Biochemist: Which surface does this nanobody cover on its target, a bacterial DUF86 domain-containing protein?

The target sequence is: MYKRKASERLLQELIEAAIDINTHIIVQTGNMAPDDYFESFIDAGRLNIISMEFAEKLAPSAGLRNRLVHEYDSLEHEMVLTFARMAQGLYPLYVKAIEDYLTGSSK

The starting nanobody is: QVQLVESGGGLVQPRGSLRLSCAASGFTFRLAFMSWYRQAPGKEREMVSTIDPDGTSANYSDSVKGRFTISRDNAKNTVYLHMNSLKPEDTAVYYCNAVDRNSRPWGQGTQVTVSS

Here is the predicted structure of the unmutated complex.
Amino acid sequence: MYKRKASERLLQELIEAAIDINTHIIVQTGNMAPDDYFESFIDAGRLNIISMEFAEKLAPSAGLRNRLVHEYDSLEHEMVLTFARMAQGLYPLYVKAIEDYLTGSSK
Amino acid sequence: QVQLVESGGGLVQPRGSLRLSCAASGFTFRLAFMSWYRQAPGKEREMVSTIDPDGTSANYSDSVKGRFTISRDNAKNTVYLHMNSLKPEDTAVYYCNAVDRNSRPWGQGTQVTVSS
């Protein structure tokens, strides 16, 4: 029970942290802030902060974040597991892509 | 306009098979999680299966695991449910659902009846 709820909270926090990073970099490079959480990933791809292919793998996270916040009691266990598996595969690579971008742009 | 249209339901004998289809339009299908739900008479709607946007990860309720397979064809904007070894308790209206960036659209459903 507690481990399951903690997993969902960590997933939500992970998504929100990525959205904040995307938005910060987009605005700091002179671009308009994204229209919503989904667009923060797509805009990051358009600006080559991360590859567009990778941005499109991450952007669905925004739809699930909305369900985690608004439909928490009705979210099916199967959906949480499907997303957790996706996030486990993608978010470490996201961190590396952001690190690579920041290292390259500072040079 | 967002639409999900299910098809492929019908009457089938026990241990038979069916393939359901759900055609999607009006949103970026390849970026949405897709799911099948069902609702039997007098029961609450329940999830049957869900699949991630690129089709690499899927999960199933315990009641259908090993018998049903969800798949998607992003070129055709279509999600499928392949149902094998059908049982009378699989009788229900089957619904397609998407989790899109800002919405959670539903189809109108297709009836599956497994004769007892």

Structural biologist: A mostly helical one, where the target's hydrophobic F38, P60, L64, M79 and M86 lie among charged residues such as D36, E39, E56, R67 and E78. Every effect described here comes from assessing a modelled complex, so structures and outcomes are computed, not measured. Numbering is sequential along each chain, with no antibody scheme.

Biochemist: What would you expect from the first trial, with the binder swaps R30K, D52W and D54Y?

Structural biologist: Much weaker binding, probably. In the starting design, R30 in CDR1 forms a salt bridge with target E56, D54 in CDR2 forms one with target K57, and D52 grazes target T82. The variant cannot be placed reliably. Tyrosine gives up the charge at 54 and tryptophan adds bulk, but neither can be singled out.

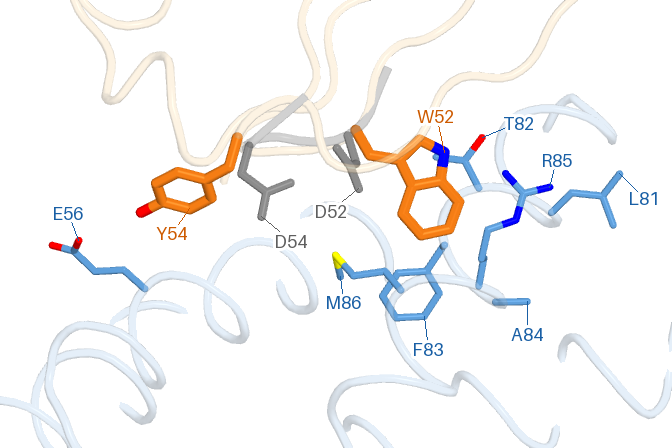
D52W and D54Y laid onto the earlier pose near target T82 and R85, with old side chains gray, new ones orange and target residues blue. Dashes in these pictures mark polar contacts in a single prediction; the text follows the consensus of the predictions, so the two can differ.

Biochemist: Is the version with R30Q, A58L and R104K a better binder than the working design?

Structural biologist: No, it is predicted to be far poorer, with no trustworthy placement. Glutamine cannot keep R30's salt bridge, and lysine may not span target E71 and E76 as R104 does from CDR3. A58 only brushes target R85.

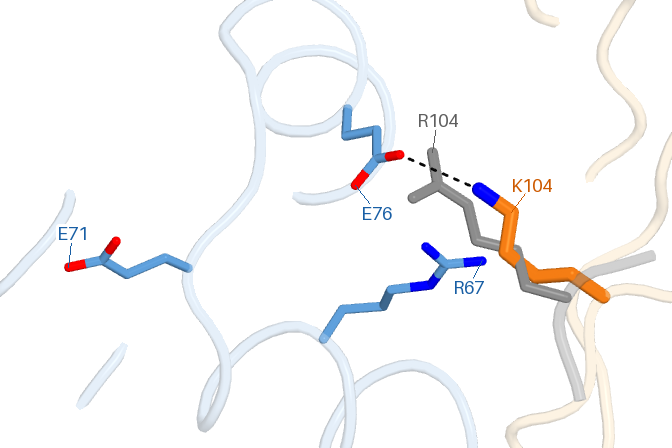
R104K with target R67, E71 and E76.

Biochemist: True or false: A58L, N59Q and V99A weaken binding.

Structural biologist: True, the predicted loss is large. N59 in CDR2 hydrogen-bonds to target T82, and V99 in CDR3 rests against target G63 and R67. Alanine would offer less surface there, but the variant's position is too uncertain to assign blame.

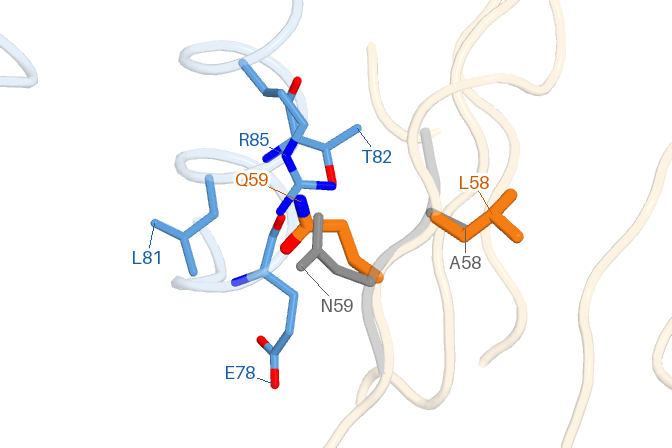
N59Q and A58L laid onto the earlier pose beside target E78, L81, T82 and R85.

Biochemist: What would you expect from L31R, S57K and N59I?

Structural biologist: Much weaker binding is likely, and no dependable complex emerges. L31 in CDR1 lies against target F38, E56 and P60, a partly hydrophobic spot that may dislike arginine. Lysine replaces S57's hydrogen bond to target R85 with a like charge, and isoleucine cannot reproduce N59's bond to T82.

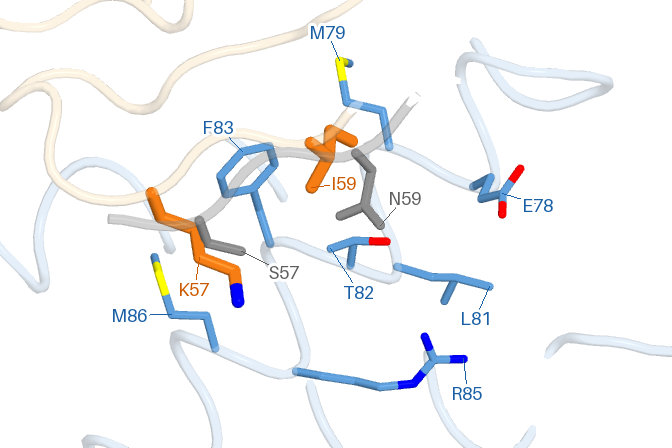
N59I and S57K with target E78, T82 and R85.

Biochemist: Do L31Q, N102G and R104K make a better binder?

Structural biologist: No, a far poorer one in the prediction, again without a credible placement. Glutamine makes position 31 polar, glycine removes the side chain that hydrogen-bonds to target D36, and R104's salt bridges may suffer. The starting sequence remains the working design.

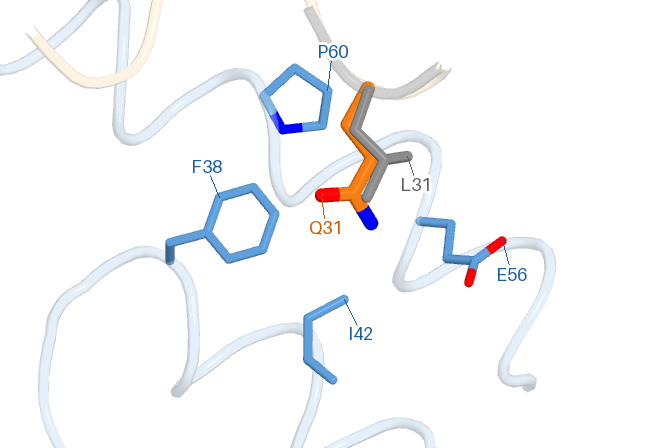
L31Q laid onto the earlier pose near target F38, E56 and P60.

Biochemist: True or false: L31F, T50P and V99I weaken binding.

Structural biologist: False, predicted binding strengthens, and all three carry into the working design. F31 meets the same target residues as leucine, with a broader ring. As the binder repositions, residue 50 in CDR2 moves from target E78 and M79 to T82, F83 and M86, and residue 99 from G63 and R67 to M79 and F83. The framework's Y37 loses its hydrogen bond to target E76 but gains L75 and M79. More hydrophobic contact plausibly helps, though the swaps share the credit.

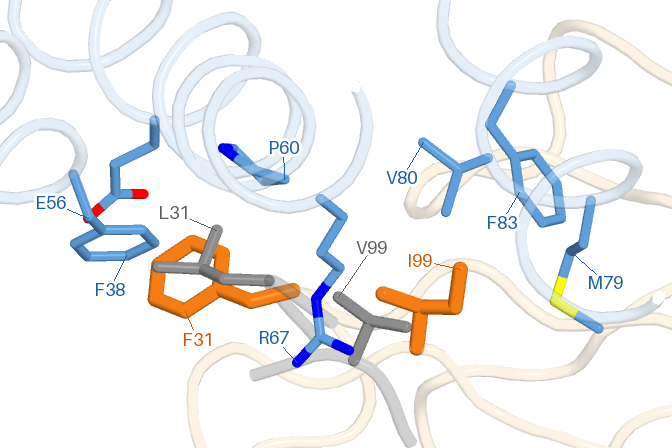
V99I and L31F with target F38, P60, M79 and F83.

Biochemist: What would you expect from S35N, I99V and R101Y?

Structural biologist: Weaker binding, probably. N35 in CDR1 gains contact with target M79 and F83, and valine still reaches both. But R101 in CDR3 forms salt bridges with target D36 and E39, whereas tyrosine merely lies against D36, F38 and A62. The lost charge pairing is a plausible cause.

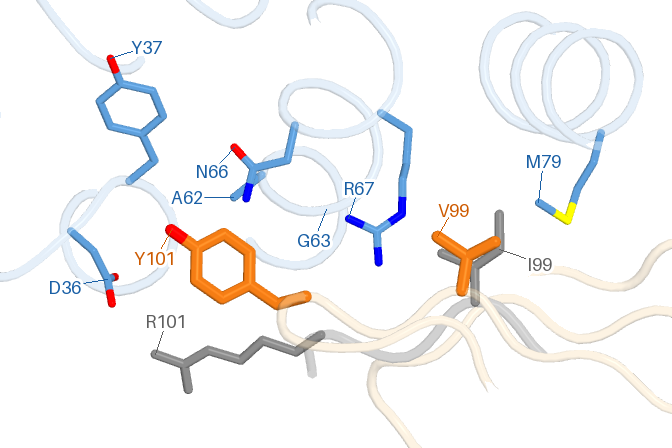
R101Y and I99V with target D36, A62, R67 and M79.

Biochemist: Is the F33G and S57G version a better binder?

Structural biologist: No, it is modelled as far poorer and cannot be positioned with confidence. F33 in CDR1 covers target P60, S61, L64 and F83, while S57 hardly reaches target M86. Stripping the ring from that hydrophobic patch looks the likelier problem.

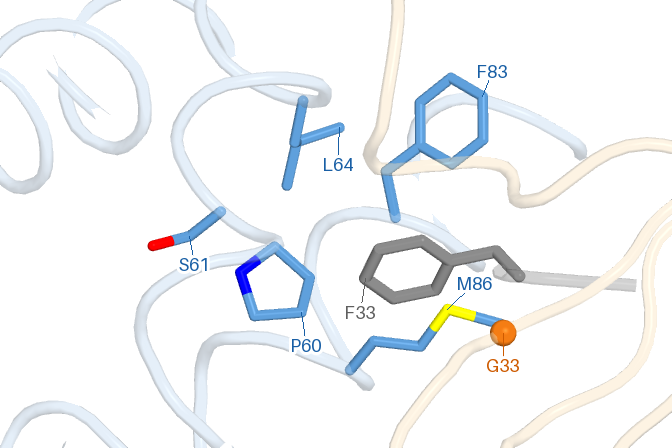
F33G with target P60, S61, L64 and F83.

Biochemist: True or false: F33Y and P50Y weaken binding.

Structural biologist: True, predicted binding drops. Y33 keeps target P60, L64 and F83 but loses S61, and Y50 keeps T82 and F83 but loses M86. The binder's M47, N97 and W106 also lose contacts, suggesting that the larger side chains disturb the fit nearby.

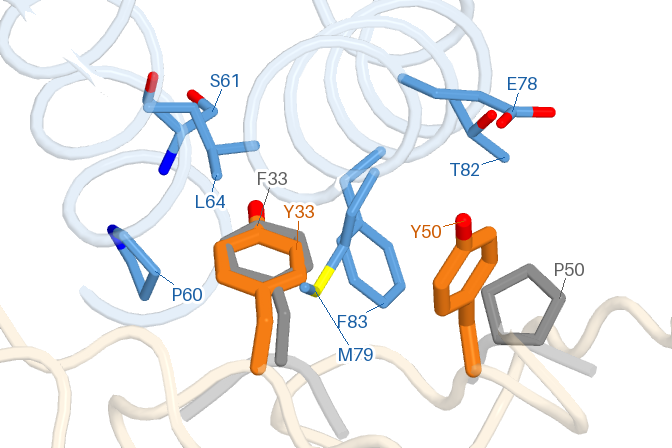
F33Y and P50Y with target P60, L64, T82 and F83.

Biochemist: What would you expect from F33Y, I51W and R101H?

Structural biologist: Much weaker binding, most likely. The binder settles differently, with Y33 hydrogen-bonding to target S61 but leaving L64. W51 in CDR2 leans on target T82 and F83, where isoleucine makes little contact. H101 retains only target F38, so the new contacts apparently fail to offset losses that include the salt bridges to D36 and E39.

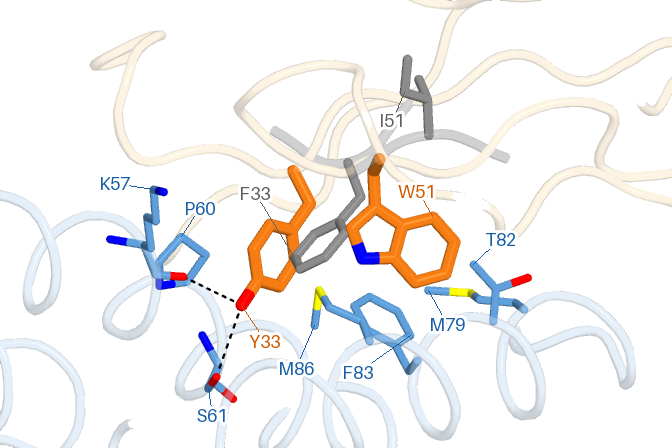
F33Y and I51W with target P60, S61, T82 and F83.

Biochemist: Do F31T and S57M give a better binder?

Structural biologist: No, a poorer one by prediction. M57 makes fuller contact with target M86 than serine does, but T31 keeps only target F38, letting go of E56 and P60. Threonine is probably too small to span that site.

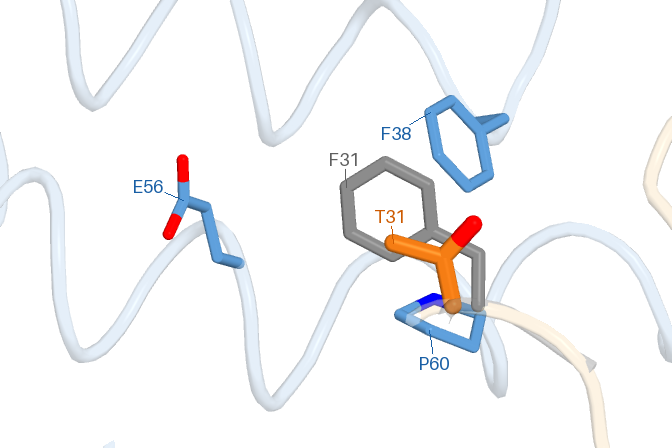
F31T with target F38, E56 and P60.

Biochemist: True or false: P50I, D52N and D100Y weaken binding.

Structural biologist: False, computed binding improves, and this becomes the working design. The binder shifts, and I50 sits against target E78 and M79 instead of T82, F83 and M86. Binder F33 picks up T82 and M86, and Y37 regains its hydrogen bond to target E76. Neither N52 nor Y100 in CDR3 holds a consistent contact, so the contacts do not explain their part.

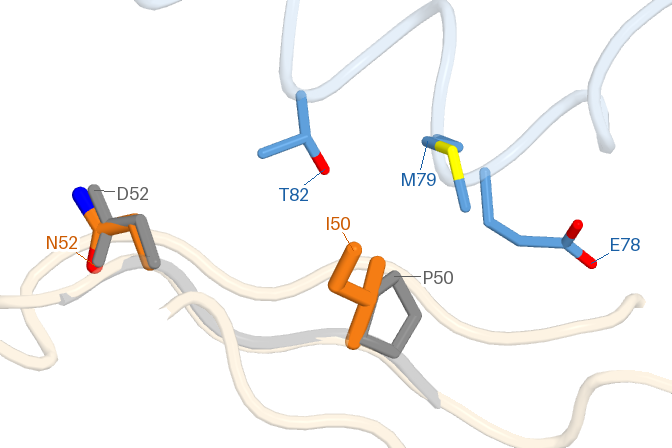
P50I and D52N with target E78, M79 and T82, the old binder laid onto the new pose.

Biochemist: What would you expect from F33L, A58L and I99V?

Structural biologist: Much weaker binding, in all likelihood. L33 touches target M79 and F83, abandoning the phenylalanine's P60, L64, T82 and M86. V99 also loses L64, and binder Y37 loses its bond to target E76. Uncovering the hydrophobic patch may be the cost, since L58, like alanine, only skims target R85.

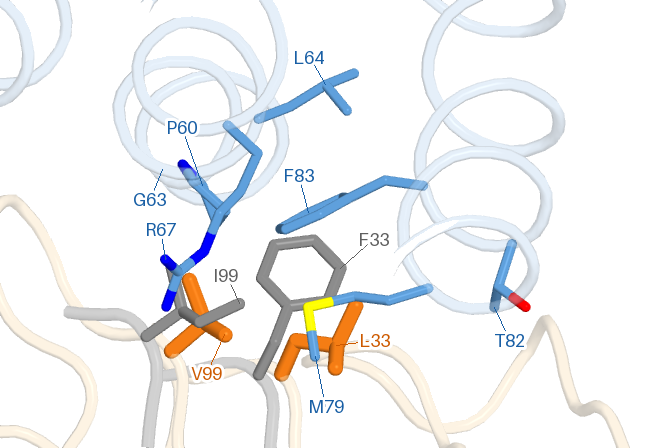
I99V and F33L with target P60, L64, M79 and F83.

Biochemist: Is the S57I and N59Q version a better binder?

Structural biologist: Yes, it is predicted to be better, and both swaps join the working design. Where serine hardly reaches target R85, I57 lies across T82, R85 and M86. Q59 keeps target E78 and L81 and still touches T82, though without asparagine's hydrogen bond. Added nonpolar contact may outweigh that loss. N59Q also appears in the much weaker third trial, so its setting matters.

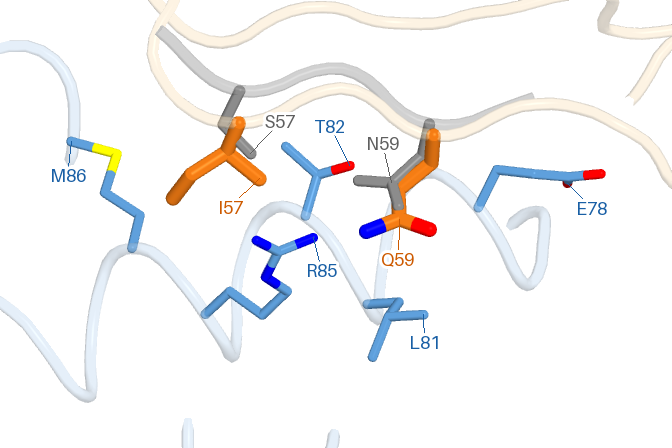
N59Q and S57I with target E78, L81, T82, R85 and M86.

Biochemist: True or false: I50L and R101K weaken binding.

Structural biologist: True, the modelled drop is large, conservative as the swaps look. K101 keeps target F38 and the backbone hydrogen bond to N66, but loses the salt bridges to D36 and E39. Positive charge alone seems insufficient without arginine's reach and forked tip. L50 also trades target E78 for T82, and binder F33 loses target F83, so lysine may not be solely responsible.

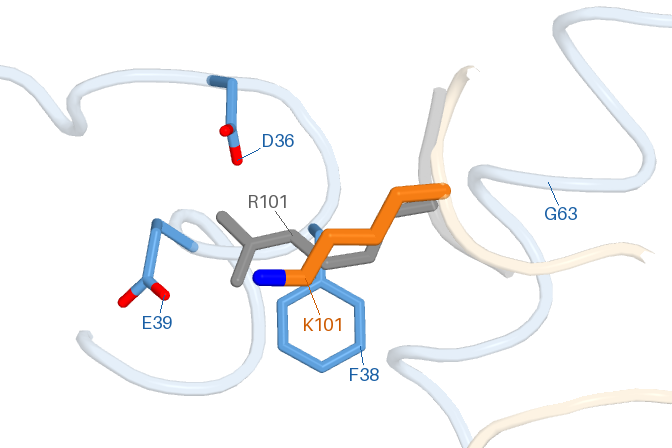
R101K with target D36, F38 and E39.

Biochemist: What would you expect from F31H, F33L and R104V?

Structural biologist: Much weaker binding is likely, with no reliable placement. Histidine is more polar than the ring against target F38 and P60, and leucine is smaller than the one spanning P60 to M86. Valine removes R104's like charge beside target R67, but any benefit is hidden.

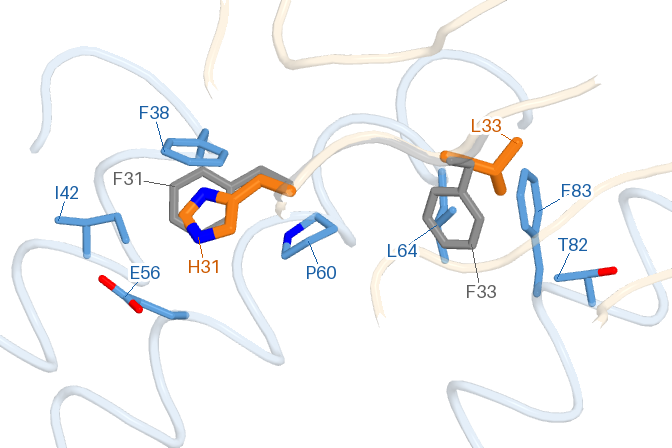
F33L and F31H laid onto the earlier pose near target F38, P60, L64 and F83.

Biochemist: Which design is best overall?

Structural biologist: The one from the fourteenth trial, with a confidently modelled interface and far stronger predicted binding than the start. It carries L31F, T50I, D52N, S57I, N59Q, V99I and D100Y.

Its sequence is: QVQLVESGGGLVQPRGSLRLSCAASGFTFRFAFMSWYRQAPGKEREMVSIINPDGTIAQYSDSVKGRFTISRDNAKNTVYLHMNSLKPEDTAVYYCNAIYRNSRPWGQGTQVTVSS

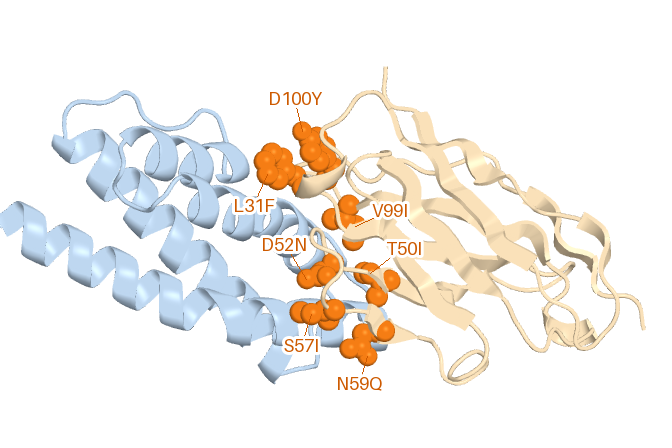
The whole final complex, with the target pale blue, the binder pale orange and side chains that differ from the start as orange spheres.

Biochemist: So what does this target want from a binder?

Structural biologist: The predictions favor a hydrophobic center with charged partners at its edge. Binder F31 covers target F38 and P60, and F33 spans P60, L64, T82, F83 and M86. Isoleucine suits position 50 against target E78 and M79, 57 against T82, R85 and M86, and 99 against G63, R67 and M79, with Q59 alongside target L81. At the edge, binder R101 pairs with target D36 and E39, R30 pairs with E56, and Y37 hydrogen-bonds to E76.

They disfavor small or polar residues at binder position 31, glycine, leucine or tyrosine at 33, and tyrosine, histidine or even lysine at 101. Variants carrying A58L or replacing R30 or R104 also fare badly. Because every trial combines swaps, these preferences are inferences rather than isolated effects.